# Reshaping a nanobody against a small secreted protein

Our target was a small secreted protein, or possibly one domain of it: MKATSILAGILASSAAAMPAHTIQPDQVLETSAEFAAQFNPAPVPRWTVHEARRACAQDDSLCTWRFLMDTHVAATTDVTFVVRGPGASRNSGEAQNVGDFTFTSGYDAAGFTTFAAVDNRRGLIAFPAYSDADVADGRVAGDRDYDVYYVRS

We started from this nanobody: QVQLQESGGGLVQAGGSLRLSCAASGRTSGNFLMAWFRQTPGKEREFVAAIMVDLGITLYADSVKGRLTISRGNAKNTVSLQMNVLKPDDTAVYYCAAGNGFLLKGYDYWGQGTQVTVSS

Co-folded model of the target and the binder:
């Protein structure tokens, strides 16, 4: 199989970094090696986020995220997380407490949202992430597992 | 676009202290991550410390634990690195970095760097 190396010359180096626009629906966005090196992995099951979805008001004044956070060692947390506008679909969400968790979010111009999910009881953190395609038009994302780290390094 | 400006570098004797500061201007977000890295000539850039500004959560490289402290600065969107009990091995250019996306790149914005020199 011969891939045309000329077409991949510039885009292939970018494709090795995999910009968010090339990320397929339901693909787990992975923590970069640079970022992951800053954390100590925790010896616990990966957390699973179930049924993530986002609904935004037509004027983009408000986006509401819904998902289930499953640590596999406690009852599932039913999360509602709100990002406010103007431009809510491309904005960050301030910290919000839900059950034992604190959630915050940031939006990357490459077209994805990253959450910091902090389990306050056990001092653990994970970073769920979803592309714009994952949640477009009321789409419900499939289950995704995320590595878990200690909050303190 | 975010611009980062470091300050506070300089020459200090071993065992001394310095306080570095980094100010972020432009658009910032609530999930804003700010960090310090350092680099000596001929080596790859090394992570030093990070703070998730909205959450106040801090992370440290093992090599600096207990000696260096990252914190929010007095001004909004400013972070500080308090550097105590400095060793000659801490000599490096210190870079401030920031990012909104934790996943693909880690850090999207970088400062120009400030030199820290620790004399024996």
């Amino acid at each position: 199989m011969k891939a045309t190396s000329i077409l991949a010359g510039i885009l292939a180096s970018s494709a090795a970094a995999m910009p968010a626009h090339t990320i397929q629906p339901d693909q787990v966005l992975e923590t970069s090696a640079e970022f992951a090196a800053q954390f100590n992995p925790a010896p616990v099951p990966r957390w699973t986020v179930h049924e993530a979805r986002r609904a935004c008001a037509q004027d983009d004044s408000l986006c509401t995220w819904r998902f289930l956070m499953d640590t596999h060692v406690a009852a599932t947390t039913d999360v509602t997380f709100v990002v406010r506008g103007p431009g809510a679909s491309r904005n960050s969400g301030e910290a919000q407490n839900v059950g034992d968790f604190t959630f915050t979010s940031g939006y990357d111009a490459a077209g994805f949202t990253t959450f910091a999910a902090v389990d306050n009881r056990r001092g653990l953190i994970a970073f769920p992430a979803y592309s714009d395609a994952d949640v477009a038009d009321g789409r419900v994302a499939g289950d995704r597992d995320y590595d878990v780290y200690y909050v303190r390094s | 676009q975010v611009q980062l400006q470091e300050s506070g570098g300089g020459l200090v004797q071993a065992g001394g202290s310095l306080r570095l500061s980094c100010a972020a201007s432009g658009r910032t977000s609530g999930n804003f991550l700010m960090a310090w890295f350092r680099q000596t000539p001929g080596k790859e850039r090394e992570f030093v410390a990070a703070i998730m500004v909205d959450l106040g959560i801090t992370l440290y490289a093992d090599s600096v634990k207990g000696r260096l402290t990252i914190s929010r600065g007095n001004a909004k969107n400013t972070v500080s690195l308090q550097m105590n009990v400095l060793k000659p091995d801490d000599t490096a250019v210190y870079y401030c970095a920031a990012g909104n996306g934790f996943l693909l790149k880690g850090y999207d914005y970088w400062g120009q760097g400030t030199q820290v020199t620790v004399s024996s």

The site spanned a target helix carrying F35 and Q38, strands carrying T104, D108, F112 and T114, and loops carrying F39, S92, E94 and F127. All three of the binder's CDR loops touched it.

Every structure and binding effect here was inferred by computation, and none was measured. Numbering runs sequentially along each chain, without an antibody scheme. Each mutant was made from, and compared with, the best binder so far: the baseline.

## 1. I57F/L103Y

Binder I57, in CDR2, rested against target V151, while L103, in CDR3, nestled among target L29, E30, F112, T114 and A129. The pair was predicted to weaken binding sharply. F57 added target V118, but Y103 touched only target D108. Tyrosine may have fitted the leucine's niche poorly, though either substitution could have been responsible.

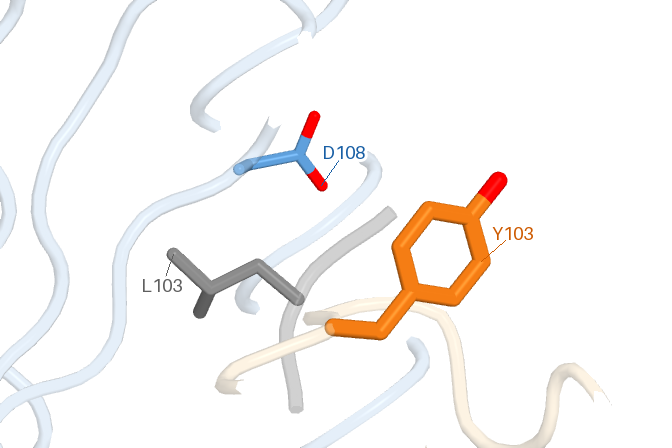
L103Y near target D108, with the old binder laid onto the new pose: old side chain gray, new one orange, target residues blue. Throughout, dashed lines are the polar contacts of just the one model drawn; only those that persist from model to model count as bonds in the text.

## 2. N31D/L103M

In CDR1, N31 touched target S105 and G106 and hydrogen-bonded to the target's T114 backbone; L103 occupied its original niche. The predicted effect was negative. In a shifted pose, D31 met target T104, and M103 met target S32 and F35. Binder K65 also approached target R152, so repulsion may have compounded the lost contacts.

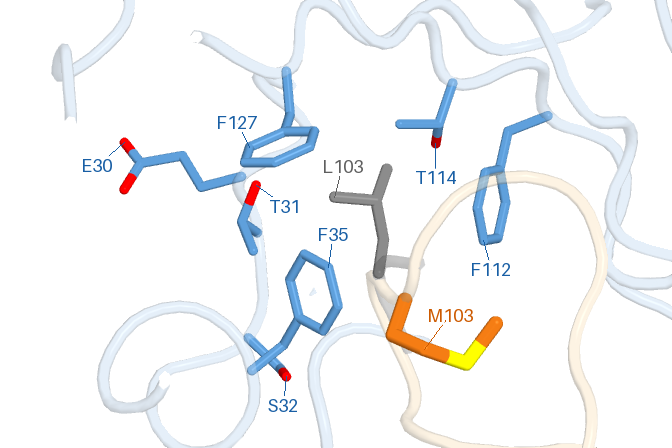
L103M, with target residues including S32, F35 and F112.

## 3. L33F/L103R

CDR1's L33 lay against target F35, and L103 again began beside target F112 and T114. Predicted binding was essentially unchanged, so the starting design remained the baseline. The pose moved, F33 kept its partner, and R103 formed a salt bridge with target D108. That bridge and new CDR1 hydrogen bonds perhaps offset the lost packing.

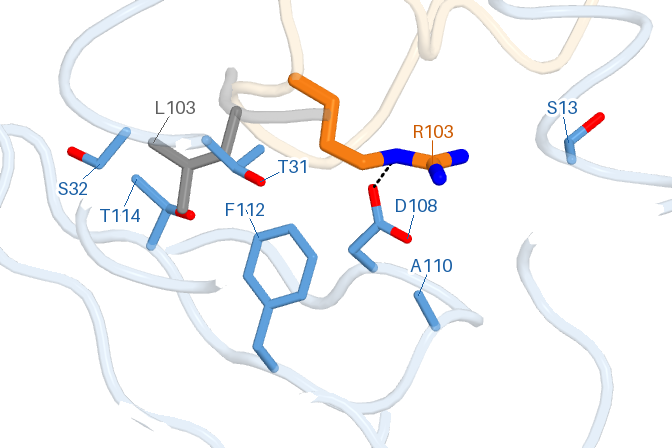
L103R, with target D108, F112 and T114 among the residues drawn.

## 4. M52L/D54Q

In CDR2, M52 leaned on target I125 and F127, while D54 had no consistent partner. This mutant was predicted to strengthen binding and became the baseline. L52 only grazed target F39 and I125, but Q54 hydrogen-bonded to target E94 and the A95 backbone. A neutral amide plausibly suited that acidic neighbor better than aspartate, though it was never tested alone. Binder K105 also gained a salt bridge to target D108.

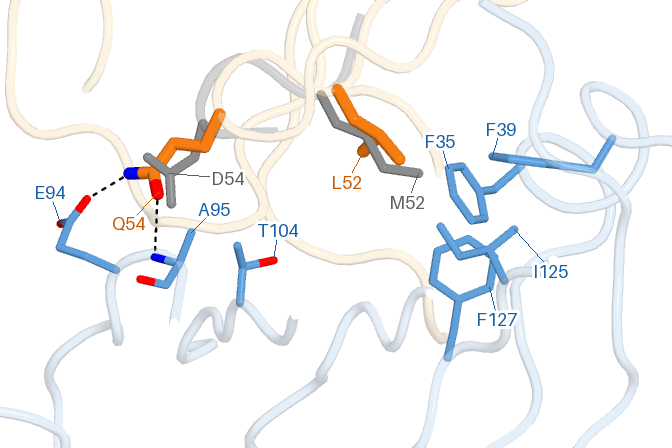
M52L/D54Q, with target residues including E94, A95, I125 and F127.

## 5. L55W/F102Y

L55, in CDR2, covered target T102, T104 and V118; binder F102, in CDR3, met target F35 and F127. The predicted effect was strongly negative. No reliable pose emerged, so there were no contacts to explain why.

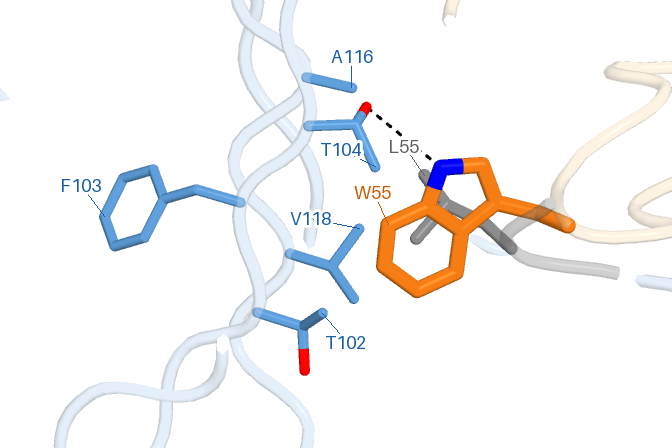
L55W, with target residues including T102, T104 and V118.

## 6. F102I/Y107M

Binder F102 still sat against target F35 and F127, while binder Y107, also in CDR3, brushed target E34 and Q38. Together the substitutions were predicted to strengthen binding, and both were carried forward.

In a shifted pose, I102 fitted against target T31, F35, F112 and T114, and its backbone hydrogen-bonded to target D108. M107 made no lasting contact. In CDR1, F32 settled onto target T104 and S105 as N31 withdrew. The smaller, branched isoleucine may have let the binder seat better between helix and strands.

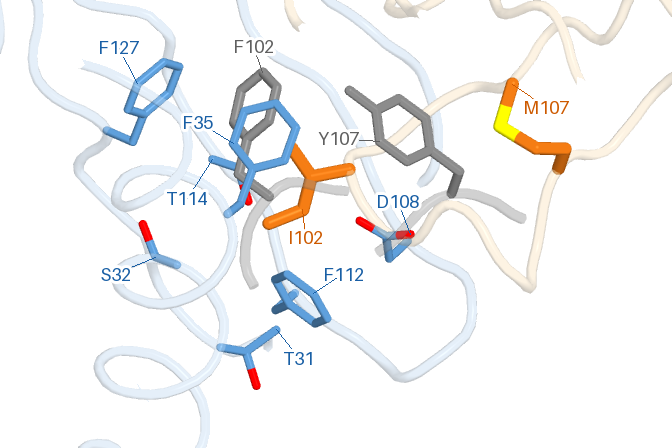
F102I/Y107M, with target residues including T31, F35, F112 and T114.

## 7. L59I/L103D

CDR2's L59 contacted target F35, Q38 and F39. L103 now touched target D108 and F112, with a backbone hydrogen bond to the former. The predicted effect was neutral, and the baseline stood. I59 kept the same partners, as expected of a similar side chain. D103 put negative charge beside target D108, and binder I102 lost its bond there while gaining contact with target S32. These contacts did not explain the tolerance.

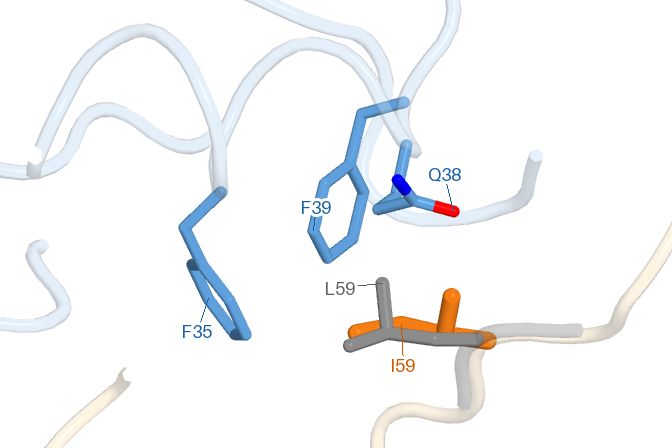
L59I with target F35, Q38 and F39.

## 8. G101A/I102R

In CDR3, G101 paired backbone to backbone with target Y107, and I102 filled the patch around target F35 and F112. Binding was predicted to weaken greatly. The pose changed, A101 merely skimmed target F35 and T114, and R102 formed a salt bridge with target D108. That bridge apparently could not replace the hydrophobic packing and backbone hydrogen bonds that CDR3 lost.

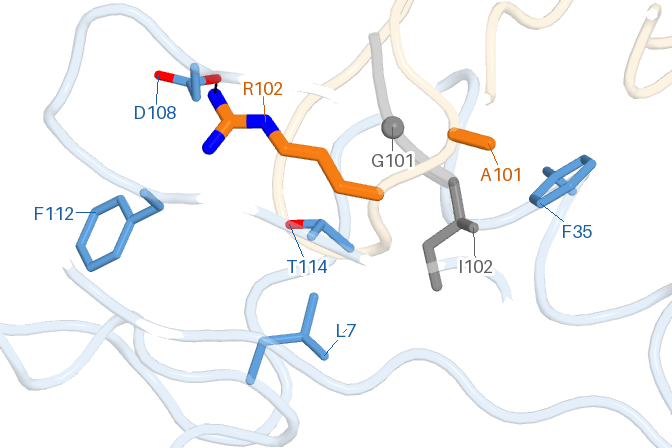
G101A/I102R with target residues including F35 and D108, the old binder laid onto the new pose.

## 9. Q54M/I102F

Binder Q54 touched target E94 and bonded to the A95 backbone; I102 contacted target T31, F35, F112 and T114. This combination was predicted to weaken binding. M54 kept the packing but lost the hydrogen bond, and F102 exchanged target T31 and F112 for F127, losing its backbone bond too. Either loss could have mattered.

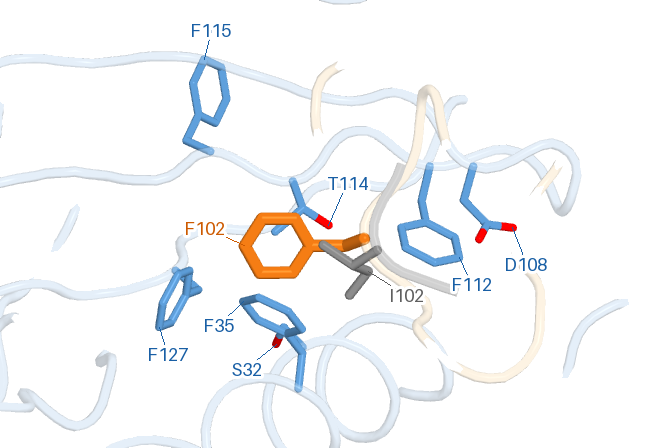
I102F, with target residues including F35, T114 and F127.

## 10. L59Y/I102W

Binder L59 lay on target F35, Q38 and F39, sharing F35 with binder I102. For these larger aromatics, the predicted effect was negative. Y59 kept its neighbors, while W102 spread across the target strands, including T104 and S105. The pose shifted and binder F32 lost those same residues, suggesting that tryptophan gained its contacts at CDR1's expense.

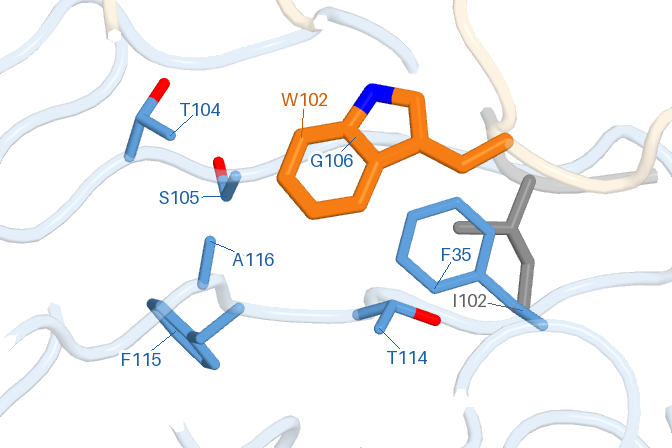
I102W, with target residues including F35, T104, S105 and A116.

## 11. Q54L/G101Y

Both original residues hydrogen-bonded to the target's backbone, Q54 at A95 and G101 at Y107. Replacing them was predicted to weaken binding severely. With the binder repositioned, L54 touched target T104, and Y101 reached target S32, F35, T114 and F127. Both original bonds vanished, and tyrosine seemingly displaced binder I102 from target F35.

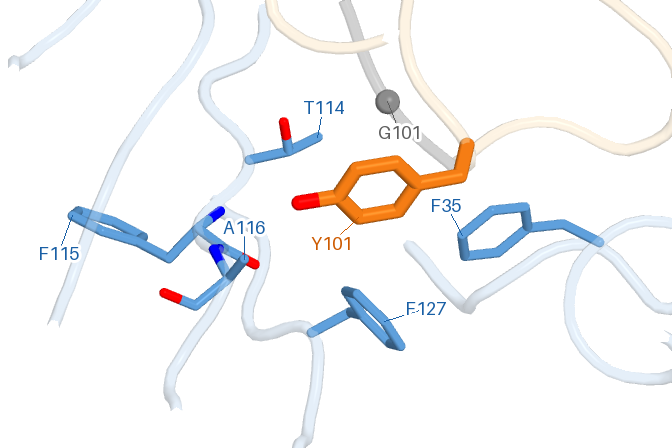
G101Y with target residues including F35, T114 and F127, the old binder laid onto the new pose.

## 12. L55W/G101Y

Binder L55 rested on target T104, and G101 held its backbone bond to target Y107. The predicted effect was large and negative, and the binder could not be placed with confidence. Each substitution had appeared in an earlier, much poorer mutant, so excess bulk was a plausible but unproven cause.

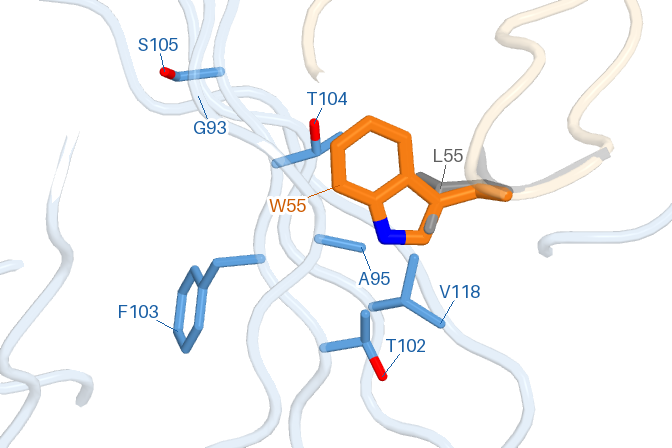
L55W with target residues including T102, T104 and V118, the mutant laid onto the earlier design's pose.

## 13. L55E/I102F

Again L55 began on target T104, and I102 in the patch around target F35 and F112. The mutant was predicted to weaken binding. E55 gained a hydrogen bond to target T104, but F102 retained only target F35 and T114. As in mutant 9, phenylalanine may have fitted less well, although the added charge could also have carried a cost.

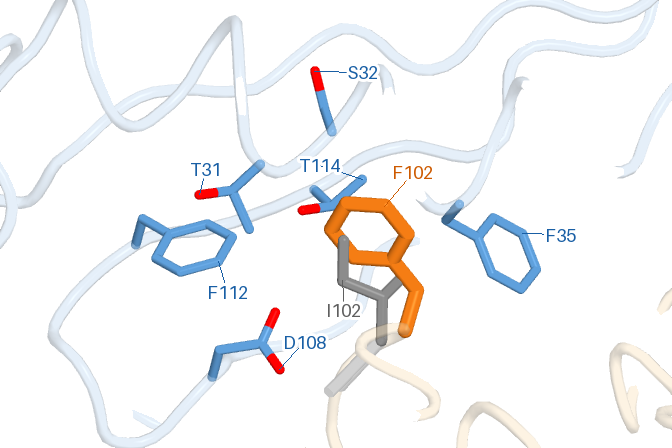
I102F, with target residues including T31, F35, F112 and T114.

## 14. G30S/N31L

Back in CDR1, the G30 backbone hydrogen-bonded to target S92, which N31 lightly brushed. The predicted effect was positive, and this mutant became the baseline. S30 and L31 made the same contacts as their predecessors, leaving the gain unexplained.

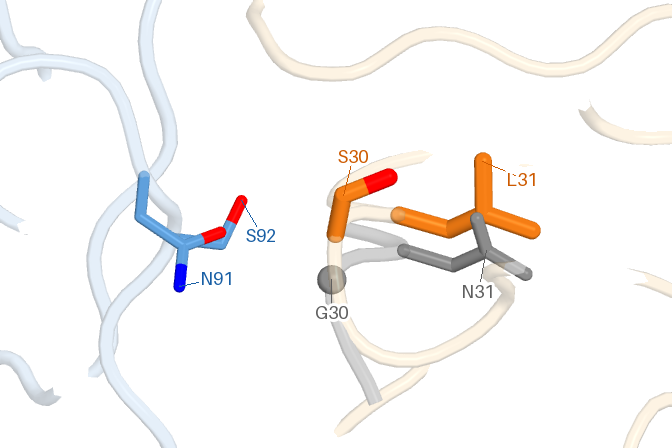
G30S/N31L with target N91 and S92.

## 15. L31I/T58I

Binder L31 grazed target S92, and T58, in CDR2, grazed target F39 and S153. Predicted binding held about level, so neither substitution was kept. I31 behaved like leucine, while the I58 backbone hydrogen-bonded to target S153. A bond to the very end of the chain may have offered little.

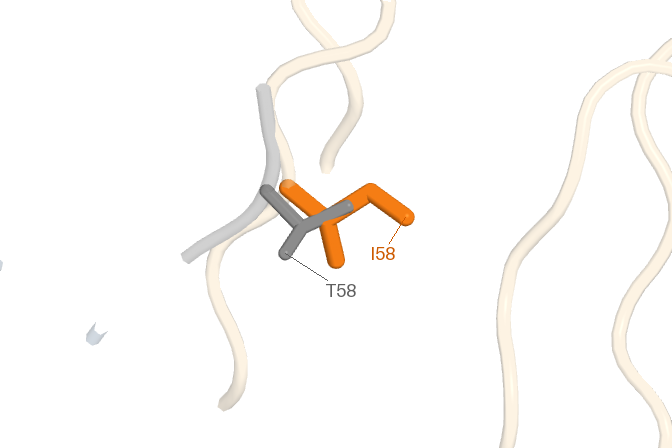
T58I, with no target residue close enough to be drawn.

## What the target asked of a binder

The best design was mutant 14, carrying G30S/N31L/M52L/D54Q/F102I/Y107M. It had a confidently modelled interface and was predicted to bind far more strongly than the start.

Its sequence was: QVQLQESGGGLVQAGGSLRLSCAASGRTSSLFLMAWFRQTPGKEREFVAAILVQLGITLYADSVKGRLTISRGNAKNTVSLQMNVLKPDDTAVYYCAAGNGILLKGMDYWGQGTQVTVSS

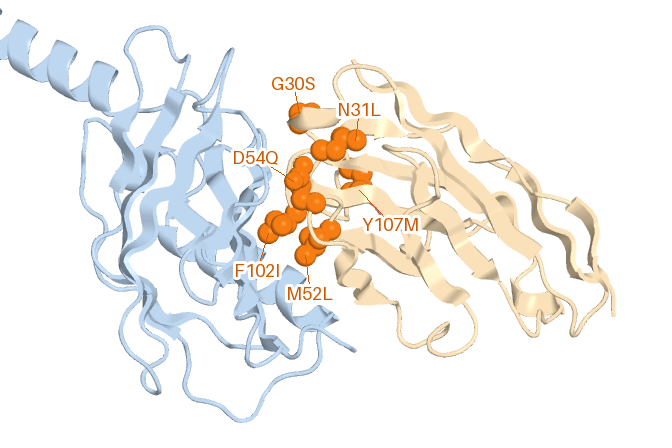
The final complex, with the target pale blue, the binder pale orange and side chains that differ from the start as orange spheres.

Substitutions always came in pairs, so preferences at single positions remained inferences. In CDR3, the predictions favored glycine at 101 and a compact hydrophobic residue, isoleucine, at 102, facing target T31, F35, F112 and T114. The backbone of binder residues 100–103 supplied hydrogen bonds to target Y107 and D108. Leucine stayed at 103, although charged replacements were tolerated.

In CDR2, they favored a neutral hydrogen-bonding side chain at 54, beside target E94 and A95, with aliphatic residues at 52, 55, 57 and 59 covering target F127, T104, V151, F35 and F39. In CDR1, they favored the S30 and L31 pair near target S92, aromatic F32 on the strands and hydrophobic L33 on target F35.

They argued against enlarging binder position 101, placing tryptophan at 55, making 54 hydrophobic, or putting arginine or an aromatic ring at 102. A new salt bridge or broader contact did not improve predicted binding when CDR3's snug packing and backbone bonds were given up for it.